The target is a Rho-GAP domain-containing protein from Euteleostomi.

Target sequence: MDLRQTEGFHILQANDSGCNHSVAEALLIFLEALPEPVVCYELYQRCLDSSHDSRLCKQLVSQLSRPHRNVFRYLMSFLKELLKHSNNNNLTANLIATLFASLLIRPPPNMASRQSGHDRQKAINFILGFLMSADDD

Starting minibinder: MKKSALDIFIEKAVEFLAGMEIEEEDDGKVVLVFKAPPDDPDDEDDEPAELRFPLDEEQRKKFARVYALFRKALEEREKQ

Predicted structure:
């Protein structure tokens, strides 16, 4: 899947300046190119199984190793802040969650050919739950 | 002036990517080292938590591209 073609990525680039395109592309490539995704492979299936329940999602994040958890929490805080300054928060949140689920929650190599559309939606719901949270600083 | 969503995105993405380093180890291996910014700067973390990944040739090219784009973004911020 070419993540640069997703609508969420284009929204991030909508206000054209060279800096915005460079930063968005850099972030996308960085997250996609990590040899292991931010949600480590060991927790992939539990991530999908937890996606319907915000309490289970928070528990899963606490079980990530410290460096993976630091990255995940920073990214969720980052995206929540971005959404607070967006005009179409609900529609934008769905698009951003779609993009970041594909970047952060990837099936292990031994399962990659068997990911269903339902599994992909569960990964999206996992991210979306954090983006739509009412929690505030 | 109120910050726009674009300003927030640039600020946060640059801060995030600033945690990326490419190290060459004694045996010639190239390793990606990454530290996310702390989510609580007052939280105790005696040592920064690092992701470390040895990189093959294709991965090196991807992260070299990331670095070039990151530097371009920094240069544009300095002009503003």
């Amino acid at each position: 899947m070419d993540l640069r073609q997703t609508e969420g990525f284009h929204i991030l680039q909508a206000n054209d300046s060279g800096c915005n395109h460079s930063v968005a592309e850099a972030l996308l490539i960085f997250l996609e190119a990590l040899p292991e995704p931010v949600v480590c492979y060991e927790l992939y299936q539990r991530c999908l199984d937890s996606s319907h329940d915000s309490r289970l999602c928070k528990q899963l994040v606490s079980q990530l190793s410290r460096p993976h958890r630091n990255v995940f929490r920073y990214l969720m805080s980052f995206l929540k802040e971005l959404l607070k300054h967006s005009n179409n928060n609900n529609l934008t949140a769905n698009l951003i969650a779609t993009l970041f689920a594909s970047l952060l929650i990837r099936p292990p190599p031994n399962m990659a050919s068997r990911q269903s559309g339902h599994d992909r939606q569960k990964a999206i719901n996992f991210i979306l739950g954090f983006l739509m949270s009412a929690d505030d600083d | 002036m109120k910050k726009s969503a674009l300003d927030i995105f640039i600020e946060k993405a640059v801060e995030f990517l600033a945690g990326m380093e490419i190290e060459e180890e004694d045996d010639g291996k190239v390793v990606l080292v990454f530290k996310a910014p702390p989510d609580d700067p007052d939280d105790e973390d005696d040592e920064p938590a690092e992701l470390r990944f040895p990189l093959d040739e294709e991965q090196r090219k991807k992260f070299a591209r990331v670095y070039a784009l990151f530097r371009k973004a920094l240069e544009e911020r300095e002009k503003q």

All structures and binding changes here come from a computer model's view of each variant, not from experiments.

## Mutant 1: Phe16Tyr, Phe63Trp

Enlarging an aromatic residue on each binder helix, with Phe16Tyr and Phe63Trp, makes predicted binding far weaker. Phe16 normally sits among the target's Leu27, Phe30, Leu31, Val71, Tyr74 and Leu75, and Phe63 against its Phe30, Ala33 and Leu34. The mutant cannot be placed reliably, so perhaps this greasy surface rejects the hydroxyl, the larger ring or both.

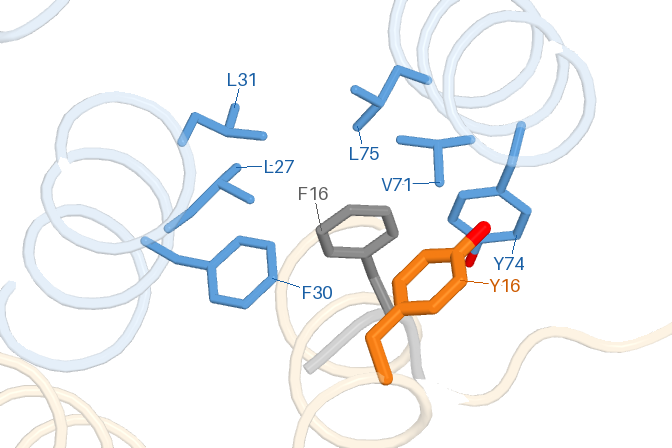
Phe16Tyr overlaid on the parent's pose near target Phe30 and Tyr74, with the old side chain gray, the new orange and target residues blue. Here and below, any dashes link polar atoms that lie close in one sampled model; a bond that most other predictions lack is treated as absent in the text.

## Mutant 2: Glu50Gln, Lys72Arg

Glu50Gln and Lys72Arg leave predicted binding about the same. Loop position 50 only grazes target Pro67 either way. Arg72, on helix 2, gains a hydrogen bond to target Ser22 without evident benefit, so the starting design remains the parent.

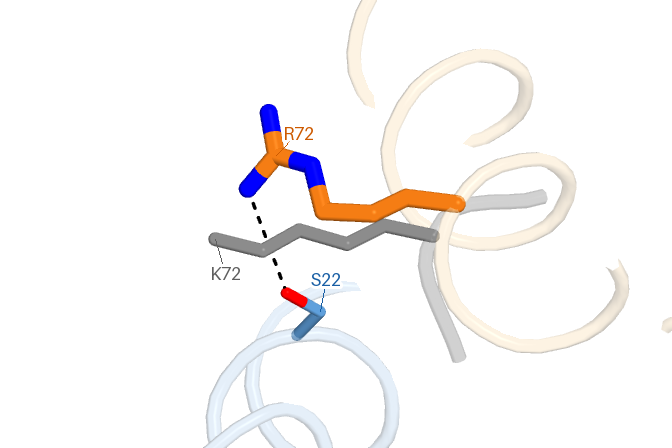
Lys72Arg beside target Ser22.

## Mutant 3: Leu6Ser, Lys12Arg

Two helix 1 substitutions, Leu6Ser and Lys12Arg, are expected to help. Leu6 lay against the target's polar Asn15 and Asn20, whereas serine hydrogen-bonds to Asn20. Arg12 keeps lysine's contacts with target Tyr74 and Phe78, adding another hydrogen bond to Tyr74 and a salt bridge to Glu81. Either polar match could explain the gain, and both enter the new parent.

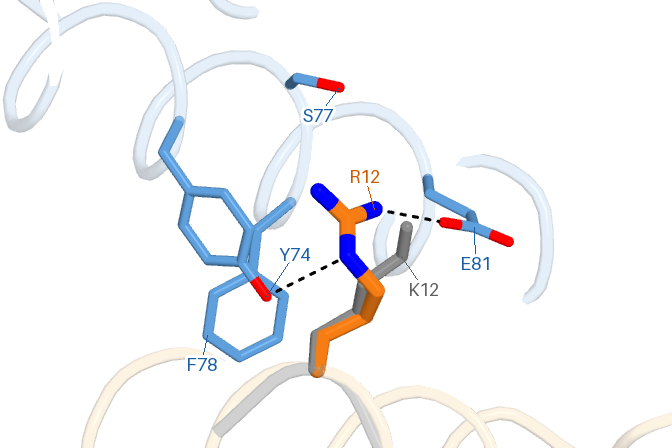
Lys12Arg with target Tyr74, Ser77, Phe78 and Glu81.

## Mutant 4: Ala5Ser, Phe9Trp, Pro48Val

With Ala5Ser, Phe9Trp and Pro48Val, predicted binding is weaker. On helix 1, Trp9 occupies much the same hydrophobic patch as phenylalanine, while Ser5 loosens contact with target His85. In the loop, Val48 makes no lasting contact, and its neighbor Glu47 lets go of target Arg66. Proline's rigidity may have held that stretch in place.

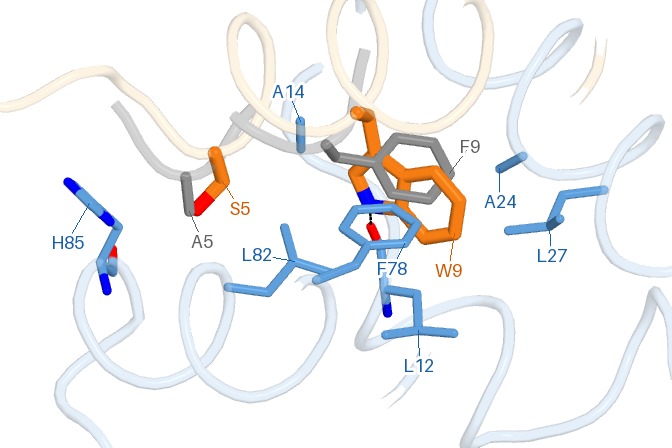
Phe9Trp and Ala5Ser near target Leu12, Phe78, Leu82 and His85.

## Mutant 5: Leu69Phe, Ala73Val

Adding bulk to helix 2 through Leu69Phe and Ala73Val makes little predicted difference. Phe69 trades target Ser22 for His21 and Ile29, and Val73 reaches target His21 and Val23. Meanwhile, binder Ser6 switches its hydrogen bond from target Asn20 to Asn15. The contacts seem reshuffled rather than improved.

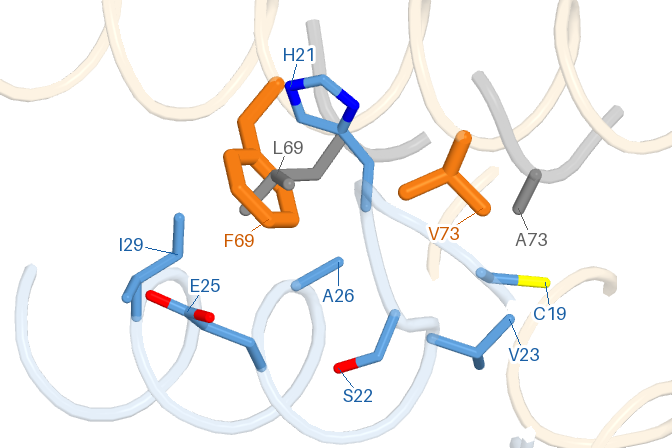
Leu69Phe and Ala73Val facing target His21, Val23 and Ile29.

## Mutant 6: Ala5Trp, Glu15Trp, Phe16Met

Ala5Trp, Glu15Trp and Phe16Met, all on helix 1, are expected to hurt. Trp5 finds new partners, including target Ile11 and Ile96, but Trp15 loses glutamate's hydrogen bond to target Tyr74. Met16 no longer reaches the target's Leu27, Leu31 or Val71, suggesting that a slender chain fills this site less well than a ring.

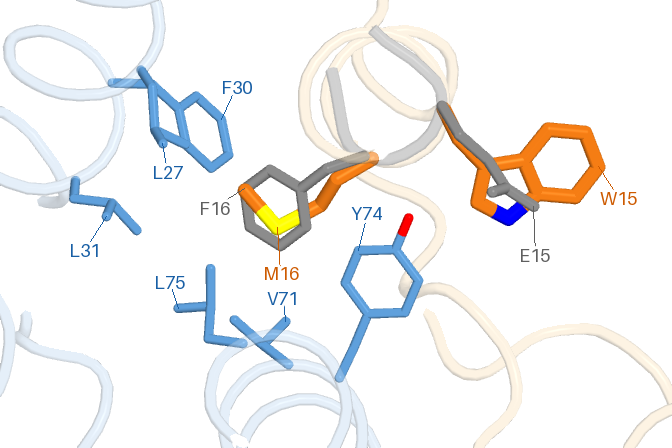
Phe16Met and Glu15Trp near target Phe30, Tyr74 and Leu75.

## Mutant 7: Phe34Trp, Asp45Leu

Predicted binding weakens with Phe34Trp and Asp45Leu. On strand 2, the larger ring meets the same target residues, Phe30 and Val71. In the loop, Leu45 gives up aspartate's contact with target Arg66 and its salt bridge to Arg69. Leucine here may suit these arginines poorly, though its effect is not isolated.

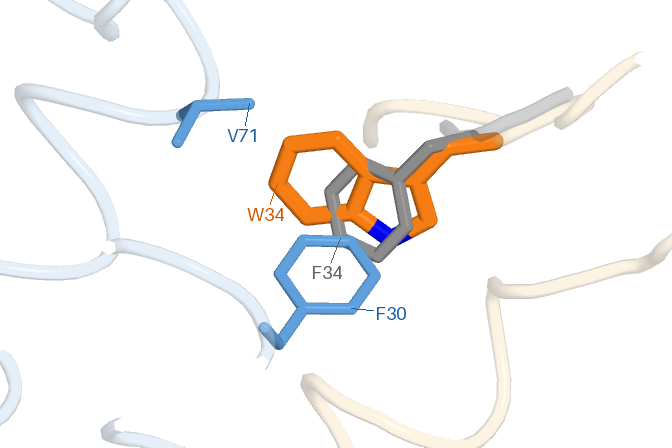
Phe34Trp against target Phe30 and Val71.

## Mutant 8: Leu17Tyr, Asp40Asn

Leu17Tyr with Asp40Asn is expected to hurt badly. Loop position 40 stays clear of the target, which directs suspicion to helix 1. There Tyr17 retains leucine's contacts with target Ala26, Leu27 and Phe30 and even hydrogen-bonds to the target backbone. Yet binder Ser6, Ile8 and Ile10 all lose contacts, so the ring may displace the helix.

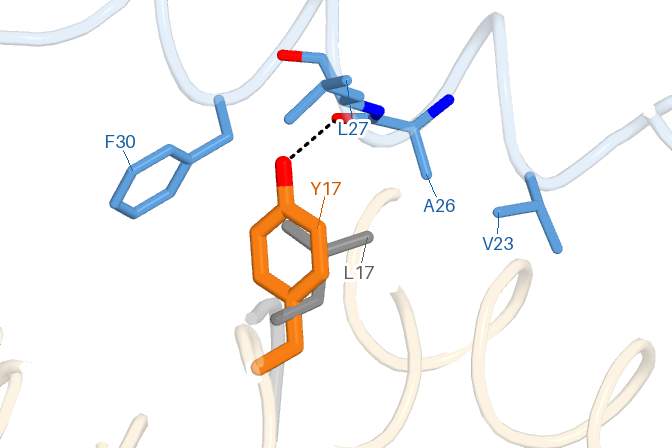
Leu17Tyr among target Val23, Ala26, Leu27 and Phe30.

## Mutant 9: Arg12Leu, Asp43Ser

Removing charge with Arg12Leu and Asp43Ser gives weaker predicted binding. Leu12 still rests on target Phe78 but cannot form arginine's salt bridge to Glu81 or its side-chain hydrogen bond to Tyr74. Binder Glu15 also loses its bond to that tyrosine. Since the loop's Asp43 only brushed target Arg66, position 12 is the likelier cause.

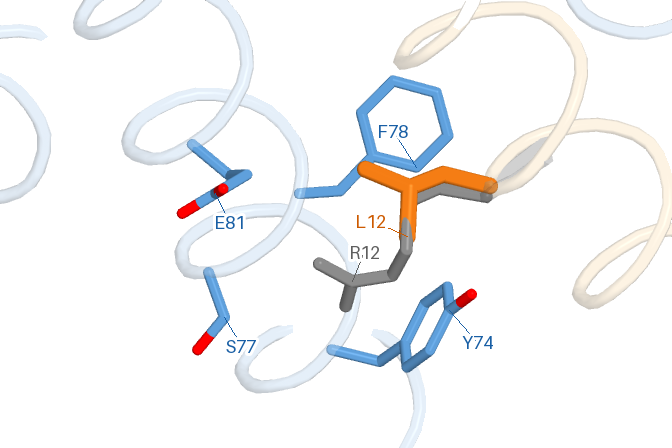
Arg12Leu with target Tyr74, Phe78 and Glu81.

## Mutant 10: Asp39Ala, Asp45Ser, Ala49Leu

After the loop substitutions Asp39Ala, Asp45Ser and Ala49Leu, predicted binding is stronger. Both aspartates lose their salt bridges, but Ala39 settles against target Arg73 and Tyr74, Ser45 makes a backbone hydrogen bond to target Arg66, and Leu49 leans on target Arg66 and Asn70.

The backbones of binder Ala36, Pro37 and Ala39 now all bond to that asparagine. A better-seated loop probably outweighs the lost charge pairs, although no single substitution can take the credit. This mutant becomes the parent.

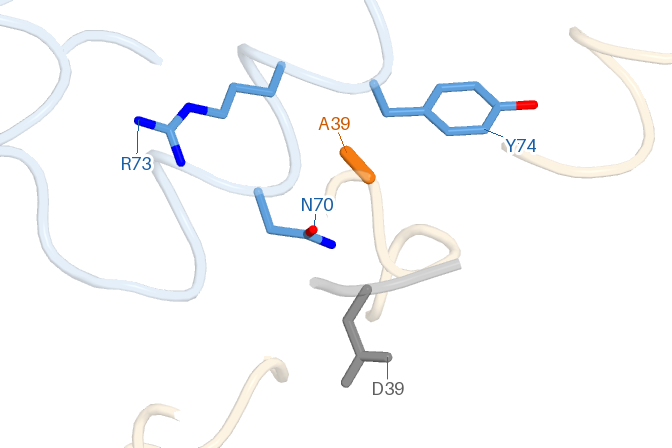
Asp39Ala near target Asn70, Arg73 and Tyr74, with the old binder overlaid on the new pose.

## Mutant 11: Glu15Arg, Lys35Glu, Phe53Tyr

Together, Glu15Arg, Lys35Glu and Phe53Tyr are predicted to be neutral. On strand 3, Tyr53 exchanges target Leu34 for Glu36 and hydrogen-bonds to target His68. Arg15 loses the bond to target Tyr74, while loop position 35 remains out of contact. The gain and loss may cancel, or both may be minor.

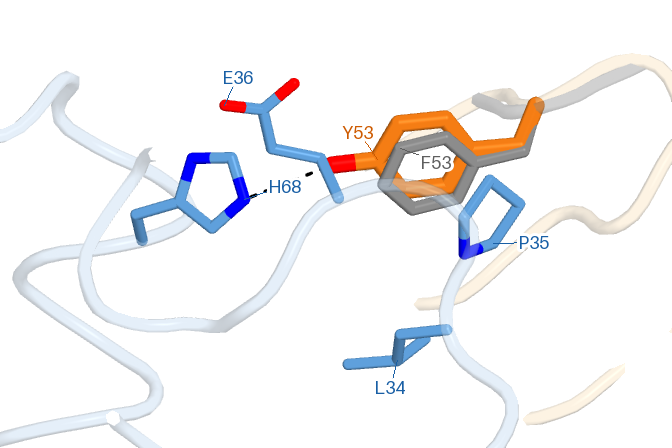
Phe53Tyr with target Leu34, Pro35, Glu36 and His68.

## Mutant 12: Phe9Leu, Ala36Val, Phe53Tyr

Combining Phe9Leu, Ala36Val and Phe53Tyr is expected to hurt. Tyr53 again bonds to target His68. Leu9 picks up target Gln13 but loses Ala24 and Leu82. Val36 lacks alanine's backbone bond to target Asn70, and binder Phe34 slips off target Val71, so the branched valine may unsettle the loop.

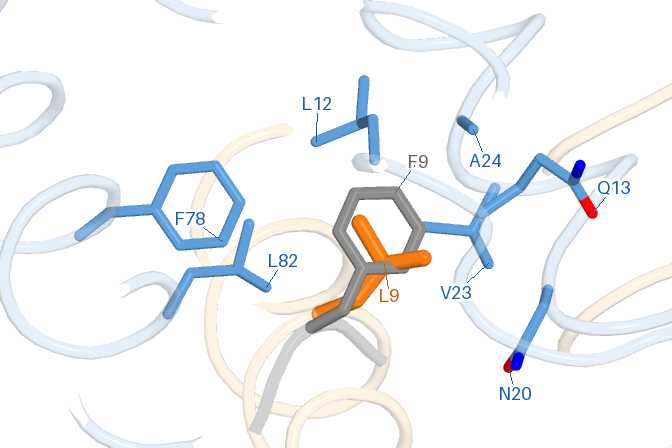
Phe9Leu among target Leu12, Val23, Phe78 and Leu82.

## Mutant 13: Phe53Tyr, Ala68Glu

Predicted binding holds steady with Phe53Tyr and Ala68Glu. Position 68 on helix 2 does not engage the target, making this a fairly direct test of the tyrosine. Its bond to target His68 apparently offers no net advantage over phenylalanine's contact with target Leu34.

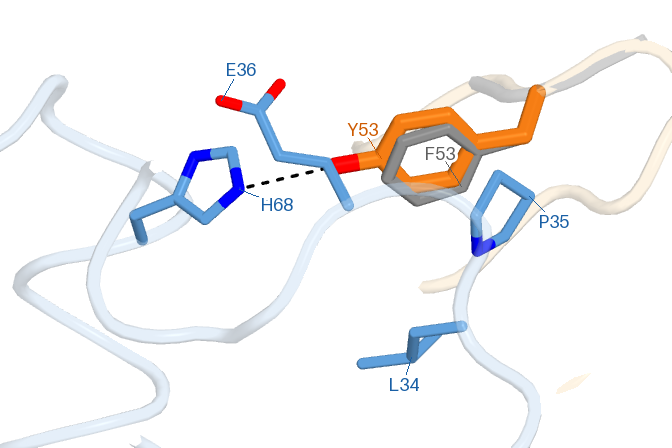
Phe53Tyr beside target Leu34, Pro35 and His68.

## Mutant 14: Pro37Tyr, Leu55Val

The loop substitutions Pro37Tyr and Leu55Val make predicted binding much weaker. Leu55 had only a glancing contact with target Pro35 to lose. Pro37, however, lay against target Tyr74 and bonded through its backbone to target Asn70. Tyrosine does neither, and binder Ala39 loses its own bond to that asparagine. Proline likely sets the loop's shape.

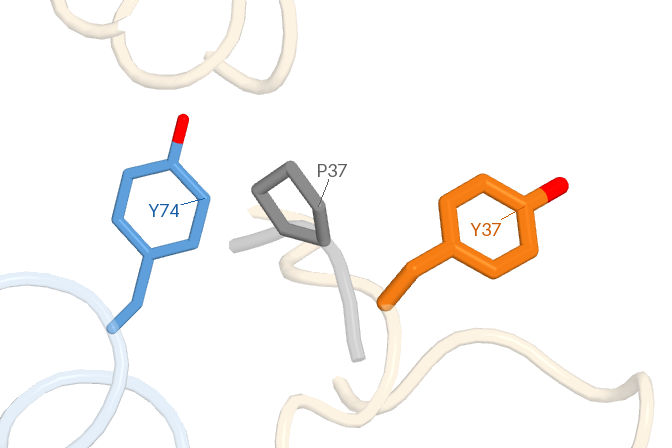
Pro37Tyr and target Tyr74.

## Mutant 15: Phe53Tyr, Val66Ala, Glu76Ala

Phe53Tyr, Val66Ala and Glu76Ala are expected neither to help nor to hurt. Tyr53 behaves as before. On helix 2, Ala66 no longer reaches target Phe30, and Ala76 loses a hydrogen bond to the backbone of target Cys19. Those contacts appear dispensable here.

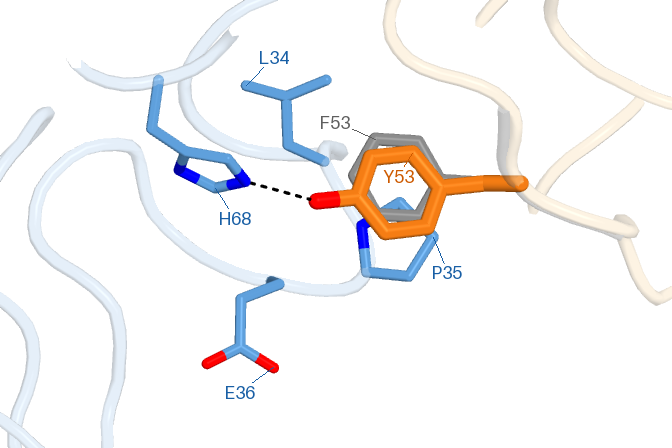
Phe53Tyr near target Pro35, Glu36 and His68.

## Mutant 16: Ala13Ser, Phe53Tyr

Pairing Ala13Ser with Phe53Tyr leaves predicted binding essentially unchanged. Ser13 on helix 1 touches target Phe78 as alanine did, presumably because it is still small. Tyr53 repeats its bond to target His68.

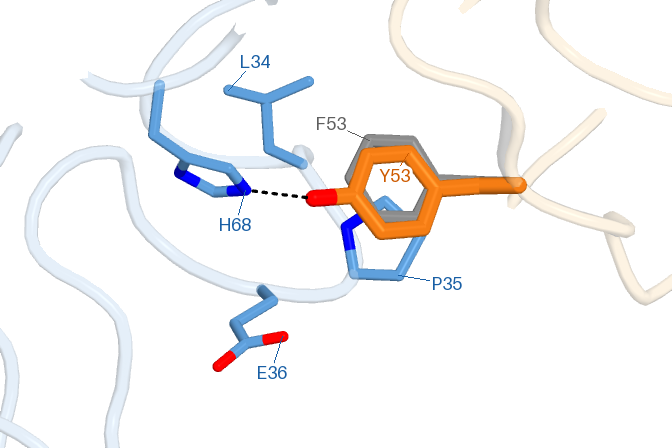
Phe53Tyr facing target Leu34, Glu36 and His68.

## Mutant 17: Ile8Val, Phe9Leu, Lys29Asp

With Ile8Val, Phe9Leu and Lys29Asp, predicted binding roughly matches the parent's. Val8 keeps isoleucine's partners and adds target Phe78, while position 29 on strand 2 stays off the interface. Leu9 makes the same contacts as in mutant 12, hinting that Ala36Val caused that loss, though a new salt bridge from binder Lys3 to target Glu81 could be compensating here.

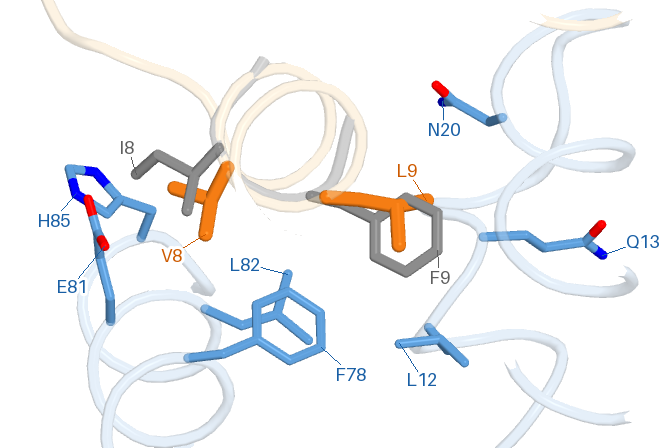
Phe9Leu and Ile8Val near target Leu12, Phe78, Glu81 and His85.

## Mutant 18: Arg12Lys, Arg65Glu, Phe70Leu

Little predicted change follows Arg12Lys, Arg65Glu and Phe70Leu. This time Lys12 forms the salt bridge to target Glu81, suggesting that the charge pair matters more than arginine itself. On helix 2, Glu65 escapes repulsion from target Arg4 but turns a salt bridge with target Glu25 into a like-charge encounter. Leu70 settles onto target Ala26.

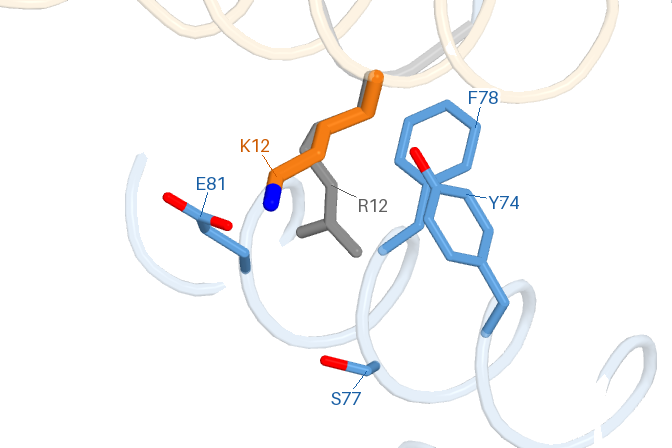
Arg12Lys with target Tyr74, Phe78 and Glu81.

## What this target wants

The best design is mutant 10, which carries Leu6Ser, Lys12Arg, Asp39Ala, Asp45Ser and Ala49Leu. Its interface is confidently modelled, and its predicted binding is stronger than the starting design's.

Final sequence: MKKSASDIFIERAVEFLAGMEIEEEDDGKVVLVFKAPPADPDDESDEPLELRFPLDEEQRKKFARVYALFRKALEEREKQ

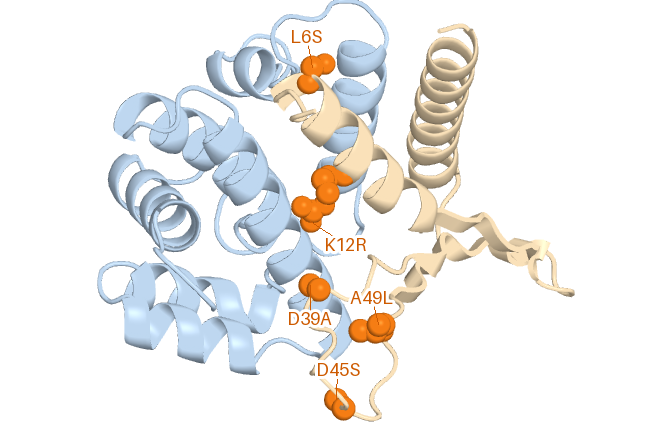
The final complex, with the target pale blue, the binder pale orange and side chains that differ from the start as orange spheres.

The predictions favor a snug hydrophobic center, with binder Phe16, Leu17, Phe34 and Phe63 around target Phe30, and phenylalanine or possibly leucine at binder position 9. Alongside it, they favor a small polar residue at position 6 for target Asn20 and a positive one at position 12 that reaches target Glu81.

In the binder's loop, the preferred combination is small Ala36 and Ala39 with rigid Pro37, all presenting backbone to target Asn70, plus Ser45 and Leu49 against target Arg66. Position 53 accepts phenylalanine or tyrosine, and helix 2 tolerates varied substitutions from position 65 onward.

The changes to avoid are larger aromatics in the hydrophobic center, replacement of Pro37 and loss of the charge at position 12. Each came with other substitutions, so the individual blame remains an inference.